# Fitting a nanobody to CheD

How does a binder grip a surface where aromatic and aliphatic side chains lie among charged groups and exposed backbone? It must cover the greasy parts without leaving polar atoms buried and unpaired. This is the problem posed by a patch of strands and loops on the probable chemoreceptor glutamine deamidase CheD from Thermodesulfobacteriota.

Target sequence: MLLAERQSGRGSYFEPEFGTVAVKIVAGECLATADPIAITTVLGSCVSVCLYDIELGVGGMNHFMLPELLQGRSASPCSRACSSNCCARYGSCAMRLLLQQLEQLGSNRSRLAAKVFGAGRVMAMATDIGASNASFALEYLRQEGIPVVASDLGDCCPRKLVFFPRTGKAWVKRMRDLPAARG

Starting nanobody (VHH): QVQLQESGGGLVQPGGSLRLSCAASGYTTDAATMNWVRQAPGEGREWVSGIYVFDGSTYYADSVKGRFTIARDNVKNTLYLLMDSLKSDDTAVYYCARADVDGGSGNPFQYWGQGTQVTVSS

All structures and effects here come from computation, not experiment. Numbering is sequential along each chain rather than by an antibody scheme, and residues belong to the nanobody unless marked as the target's.

Each mutant is made from and compared with the current lead, initially the starting nanobody. Its substitutions are dropped unless stated otherwise. Because they come in pairs, any explanation resting on one is an inference.

## Asn35 to Thr, Tyr52 to His

Problem: What follows from a branched CDR1 residue and a smaller CDR2 ring?

Solution: Predicted affinity decreases, and no reliable pose emerges. Asn35 only grazes target Phe14, whereas Tyr52 covers target Val21, Pro36 and Ile37 and hydrogen-bonds to that proline's backbone. Histidine may be too polar for this patch.

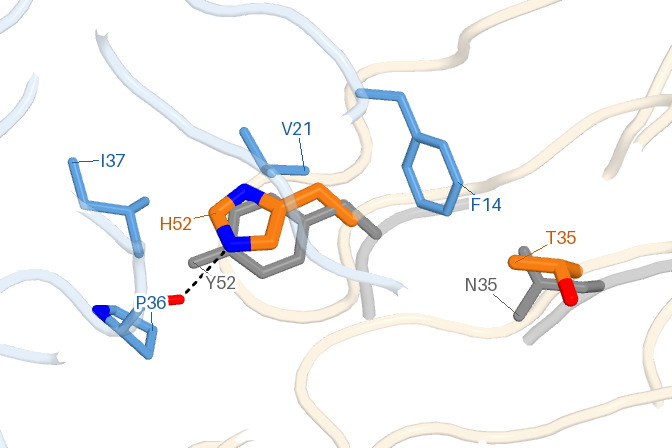
Tyr52 to His and Asn35 to Thr (old gray, new orange), with target Phe14, Val21, Pro36 and Ile37 in blue. Throughout, dashed lines are the polar contacts of just the one model drawn; only those that persist from model to model count as bonds in the text.

## Tyr52 to Leu, Val101 to Pro

Problem: How does an aliphatic CDR2 residue fare alongside a CDR3 proline?

Solution: Predicted affinity increases greatly, making this the current lead. Leu52 keeps only target Val21, and Pro101 only target Phe164. Elsewhere, Asp30 gains a salt bridge to target Arg166, Tyr59 a hydrogen bond to target Ser12, and Pro108 contact with target Glu17, while Asp102 loses its backbone bond to target Thr167. Less bulk and a stiffer loop may improve the overall seating.

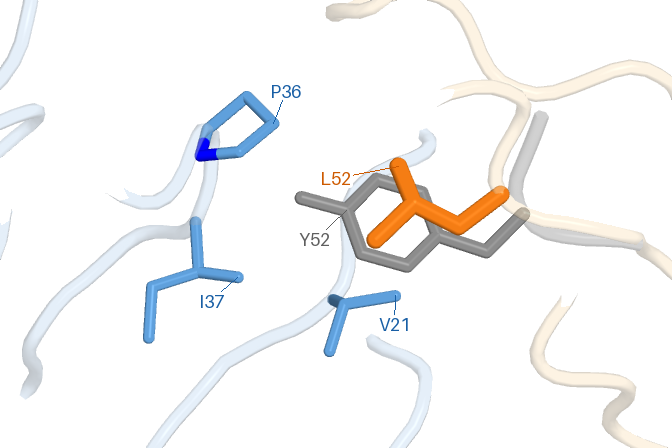
Tyr52 to Leu beside target Val21, Pro36 and Ile37.

## Ala31 to Phe, Gly103 to Trp

Problem: What do added rings in CDR1 and CDR3 do?

Solution: Computed binding goes down. Phe31 meets target Pro36 as alanine does. Gly103 has no steady partner, while Trp103 spreads over target Val162, Phe164, Lys169, Ala170 and Trp171. These added contacts do not explain the loss.

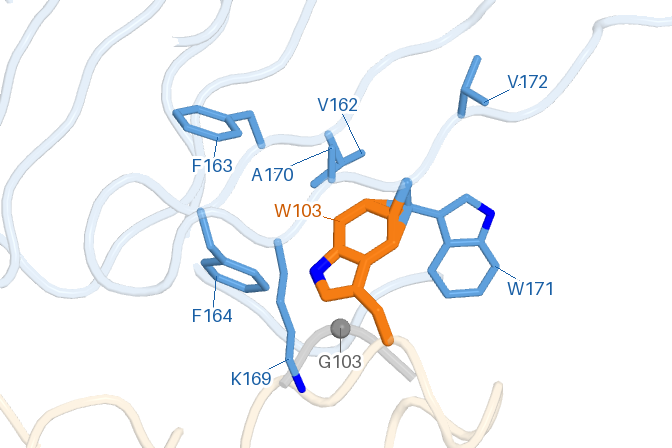
Gly103 to Trp near target Val162, Phe164, Lys169 and Trp171.

## Phe54 to Ala, Gly103 to Asp

Problem: What if CDR2 loses a ring and CDR3 gains a charge?

Solution: The pair is predicted to be very damaging, with no dependable pose. Alanine probably cannot replace the ring lying against target Asp35 and Pro36, and aspartate may restrict a loop that needs glycine's flexibility.

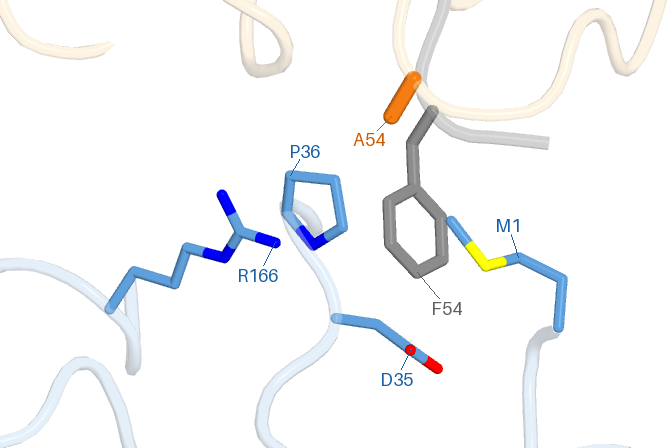
Phe54 to Ala near target Asp35, Pro36 and Arg166.

## Gly104 to Pro, Phe109 to Ile

Problem: How does CDR3 respond to another proline and a branched side chain?

Solution: The combination is computed to be unfavorable. The nanobody shifts, and position 104 trades faint contacts with target Glu17 and Trp171 for one with target Lys169. Ile109 still meets target Gly19, so altered loop shape may be responsible.

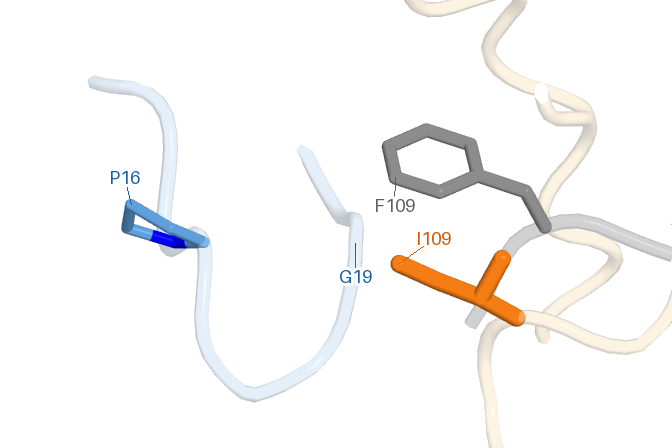
Phe109 to Ile beside target Pro16 and Gly19.

## Ala32 to Ser, Gly104 to Leu

Problem: What comes of a CDR1 hydroxyl and a CDR3 leucine?

Solution: Computed binding goes up sharply, and both substitutions join the current lead. Position 32 still has no steady contact, and Leu104 merely brushes target Glu17 and Phe18. The benefit looks indirect: Tyr59 now rests against target Ser12, Pro101 against target Thr20, and Ser105 against target Glu17.

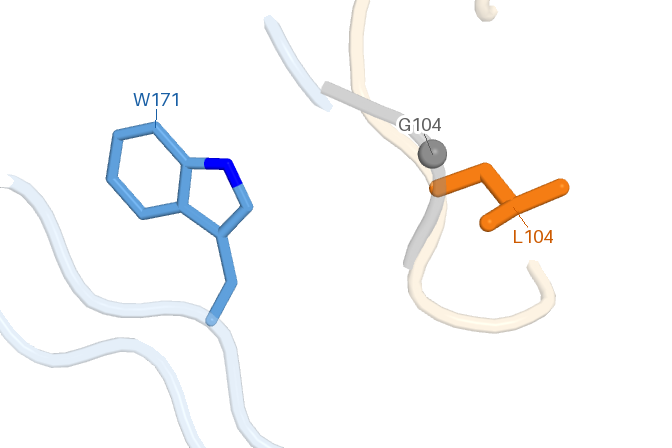
Gly104 to Leu near target Trp171.

## Ala99 to Gly, Pro101 to Val

Problem: What happens with a more flexible CDR3?

Solution: Predicted affinity decreases steeply. Losing the methyl at 99 weakens contact with target Gly19, and position 101 moves from target Thr20 to Phe164. The pose changes, and Ser105 loses its hold on target Glu17 and Trp171, suggesting that this stretch positions the rest of the loop.

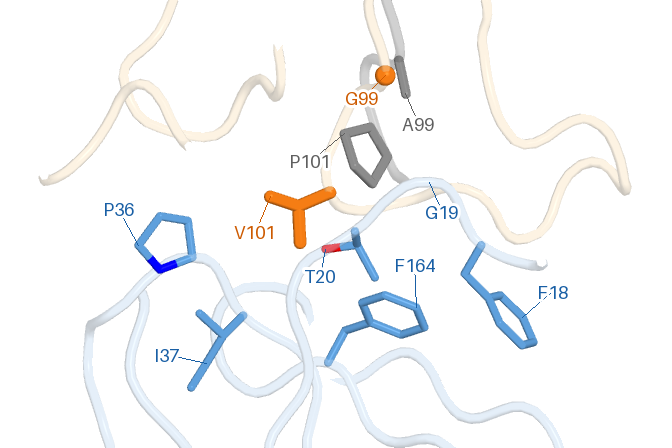
Pro101 to Val and Ala99 to Gly near target Gly19, Thr20 and Phe164.

## Leu52 to Ala, Gly103 to Tyr

Problem: What results from moving bulk from CDR2 to CDR3?

Solution: This is computed to be highly unfavorable, and placement becomes uncertain. Alanine may fall short of target Val21, while tyrosine may crowd the spot where glycine skims target Phe18, Phe164, Lys169 and Trp171.

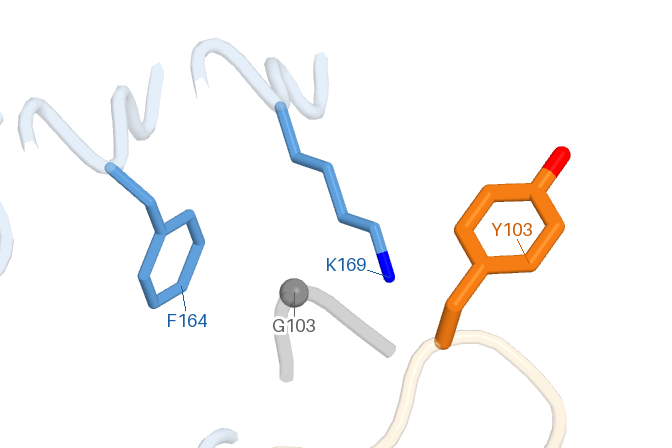
Gly103 to Tyr, overlaid on the earlier pose, near target Phe164 and Lys169.

## Asn35 to Val, Gly103 to Arg

Problem: How do a nonpolar CDR1 residue and a CDR3 cation fare?

Solution: Computed binding drops a long way, leaving no trustworthy pose. Valine may disturb the packing that Asn35 now makes with target Phe14, and arginine could repel target Lys169.

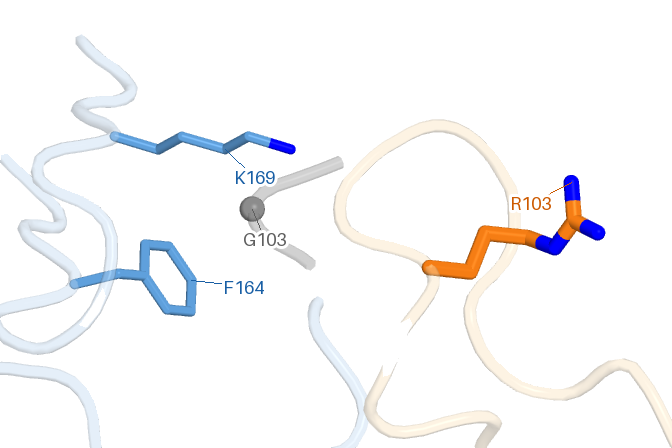
Gly103 to Arg, overlaid on the earlier pose, near target Phe164 and Lys169.

## Gly56 to Leu, Phe109 to Val

Problem: What if a CDR2 residue grows while a CDR3 residue shrinks?

Solution: Predicted affinity falls heavily, and the pose is unresolved. In the current lead, Phe109 lies against target Phe14, an aromatic pairing that valine cannot reproduce. Gly56 has no steady partner but may help CDR2 turn.

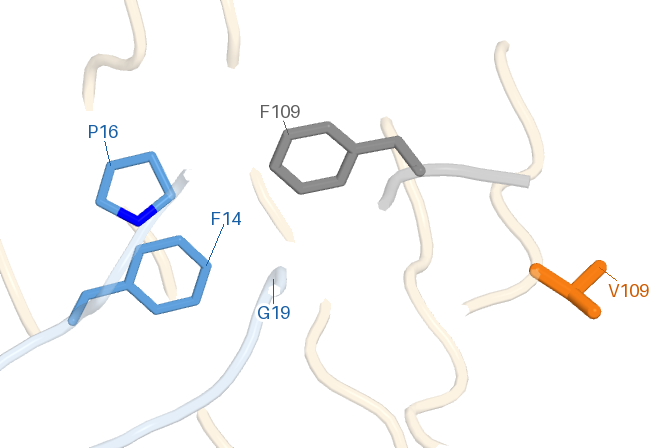
Phe109 to Val, overlaid on the earlier pose, near target Phe14, Pro16 and Gly19.

## Leu52 to Phe, Ser105 to Asp

Problem: What is the effect of a CDR2 ring with a CDR3 carboxylate?

Solution: Computed binding goes down. Phe52 reaches target Pro36 and Ile37 as well as Val21, but the nanobody moves. Asp105 touches target Trp171 without serine's hydrogen bond to it or its packing against target Glu17 and Phe18, losses that may outweigh the wider coverage.

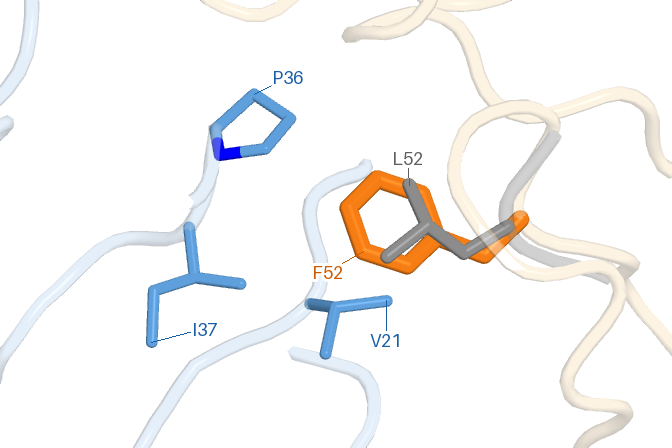
Leu52 to Phe beside target Val21, Pro36 and Ile37.

## Tyr59 to Asn, Gly103 to Val

Problem: What do a CDR2 amide and a branched CDR3 residue bring?

Solution: They are predicted to be severely damaging, and no clear pose forms. Tyr59 spans target Ser12, Tyr13, Phe14 and Val21, probably too much surface for asparagine. Valine also limits backbone freedom at 103.

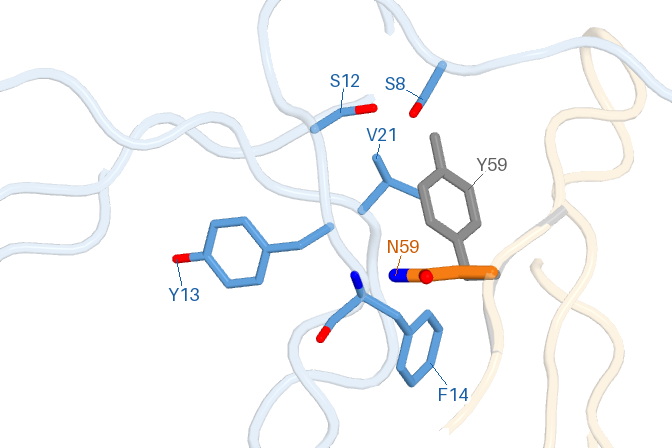
Tyr59 to Asn, overlaid on the earlier pose, near target Ser12, Tyr13, Phe14 and Val21.

## Ser57 to Asp, Tyr59 to Leu

Problem: How does CDR2 take an acid and an aliphatic side chain?

Solution: Predicted affinity decreases greatly, without a reliable pose. Ser57 has no steady contact to lose. Leucine is hydrophobic but lacks tyrosine's flat ring and hydroxyl, which likely suit target Phe14 and Ser12.

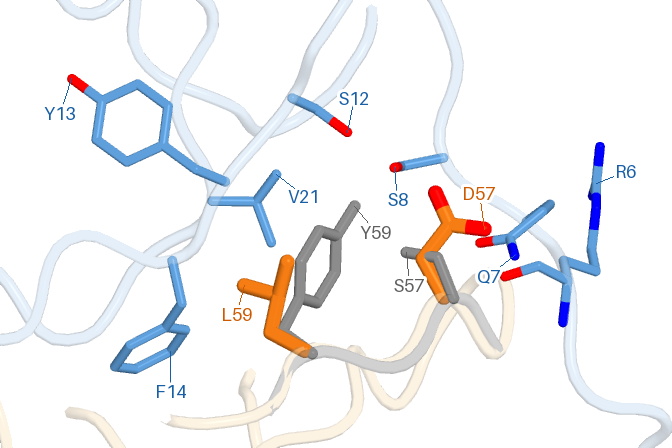
Tyr59 to Leu and Ser57 to Asp, overlaid on the earlier pose, near target Arg6, Ser12 and Phe14.

## Asp55 to Gln, Gly103 to Met

Problem: What follows from removing a CDR2 charge and adding a flexible CDR3 side chain?

Solution: The mutant is computed to be strongly unfavorable and cannot be placed with confidence. Neither original residue grips the target, so contacts offer little explanation, though glycine's backbone freedom may again matter.

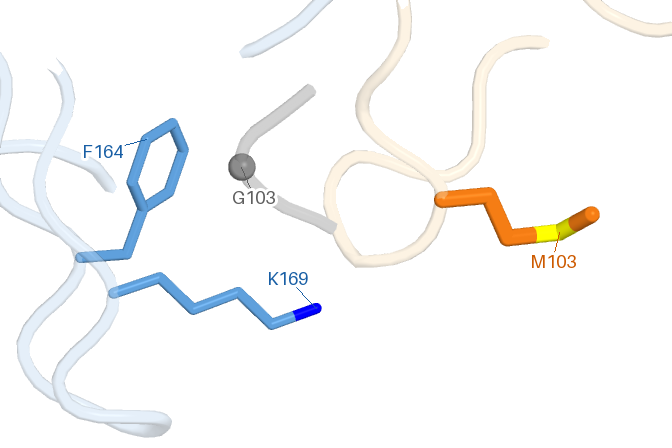
Gly103 to Met, overlaid on the earlier pose, near target Phe164 and Lys169.

## Ser57 to Thr, Ser105 to Asp

Problem: What happens when serines in CDR2 and CDR3 are replaced?

Solution: Computed binding goes down sharply. Position 57 still lacks a steady partner, and Asp105 only grazes target Lys169 and Trp171. The nanobody shifts, breaking the Asp102 backbone bond to target Lys169. Repulsion from target Glu17 could explain both Asp105 mutants.

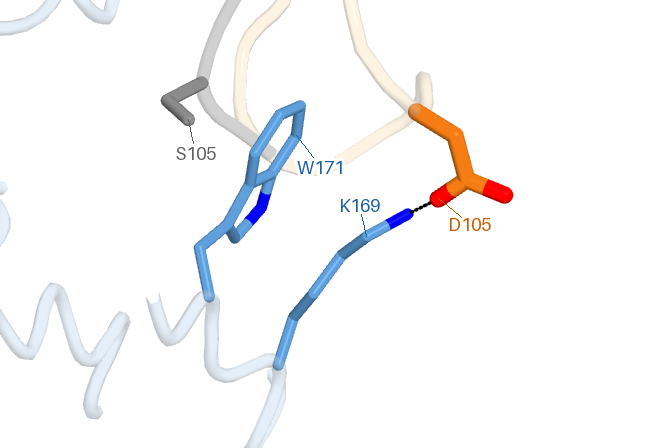
Ser105 to Asp near target Lys169 and Trp171, with the old binder overlaid on the new pose.

## Tyr59 to His, Pro101 to Ala

Problem: How do a smaller CDR2 ring and a less constrained CDR3 fare?

Solution: A large decrease in predicted affinity follows. His59 keeps target Tyr13, Phe14 and Val21 but loses target Ser12, hydrogen bond included. Ala101 only brushes target Thr20, and Ser105 leaves target Glu17. Both reach and rigidity may count.

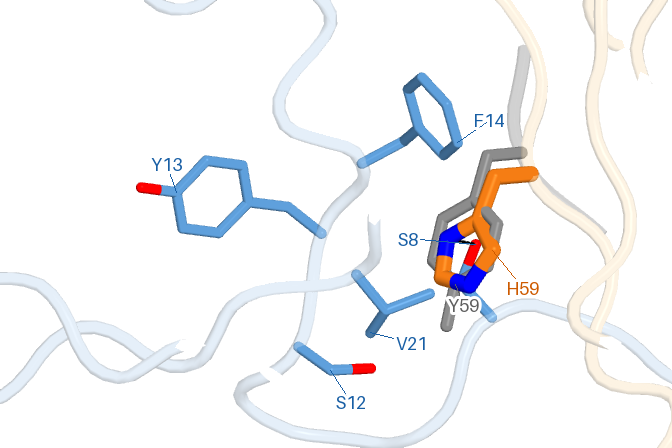
Tyr59 to His beside target Ser12, Tyr13, Phe14 and Val21.

## Ala31 to Trp, Asp55 to Glu

Problem: What do larger side chains in CDR1 and CDR2 do?

Solution: They are predicted to be very damaging, with the pose left in doubt. Tryptophan may be too bulky where alanine meets target Pro36. Asp55 has no steady contact, so glutamate's part is unclear.

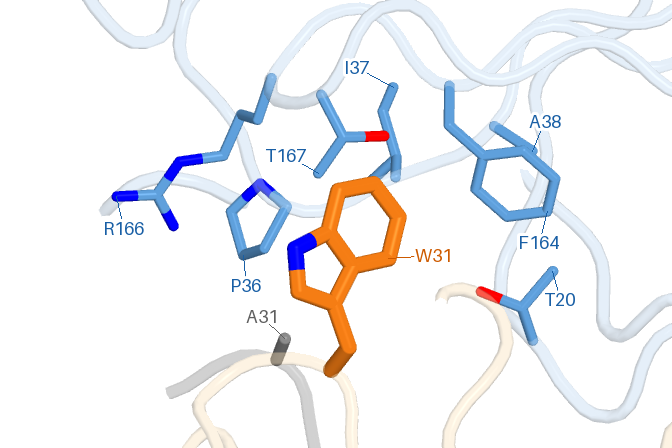
Ala31 to Trp near target Pro36, Ile37 and Arg166.

## Phe54 to Glu, Ala99 to Thr

Problem: What if CDR2 and CDR3 both become more polar?

Solution: Computed binding falls steeply, and no convincing pose results. Glutamate would replace ring packing with a like charge beside target Asp35, while threonine may crowd target Gly19.

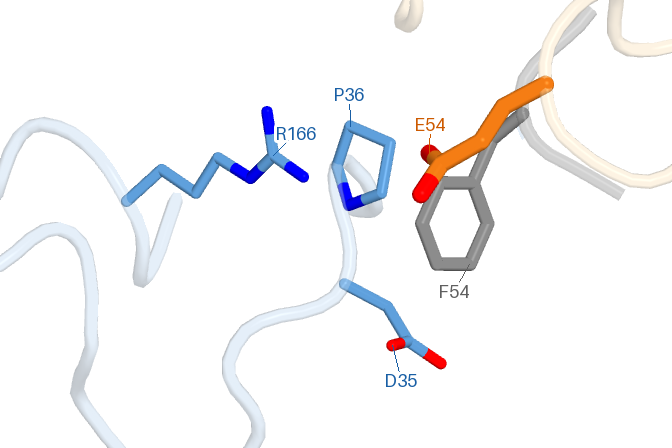
Phe54 to Glu, overlaid on the earlier pose, near target Asp35, Pro36 and Arg166.

## What this target wants

The best design overall carries Ala32 to Ser, Tyr52 to Leu, Val101 to Pro and Gly104 to Leu. Its interface is confidently modelled, and its predicted binding is far better than the starting nanobody's.

Final sequence: QVQLQESGGGLVQPGGSLRLSCAASGYTTDASTMNWVRQAPGEGREWVSGILVFDGSTYYADSVKGRFTIARDNVKNTLYLLMDSLKSDDTAVYYCARADPDGLSGNPFQYWGQGTQVTVSS

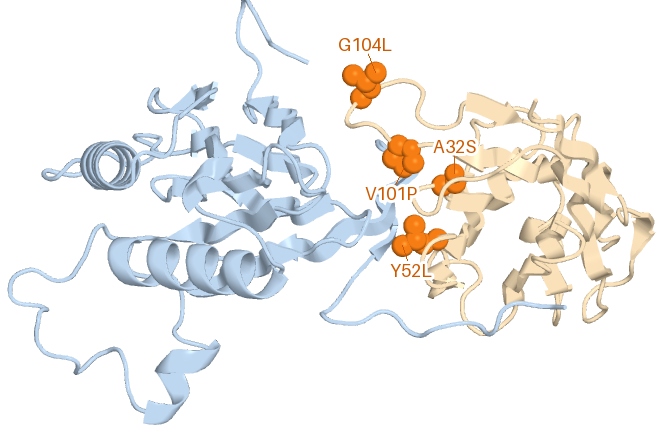
The final complex, with the target pale blue, the binder pale orange and the substituted side chains as orange spheres.

The predictions favor surrounding target Phe14 with Thr33, Asn35 and the aromatics Trp47, Tyr59 and Phe109, with the tyrosine also bonding to target Ser12. They favor a medium aliphatic residue at 52 for target Val21, a ring at 54 for target Pro36, and small side chains at 31 and 99.

In CDR3, the preferred combination is rigid Pro101, flexible Gly103, Leu104 and a neutral Ser105 bonded to target Trp171. Asp30 pairs with target Arg166, and the Asp102 backbone bonds to target Lys169.

With the caution that no substitution is tested alone, the predictions argue against replacing Gly103 or Tyr59, placing acids at 54 or 105, and adding bulk merely to touch more of the target.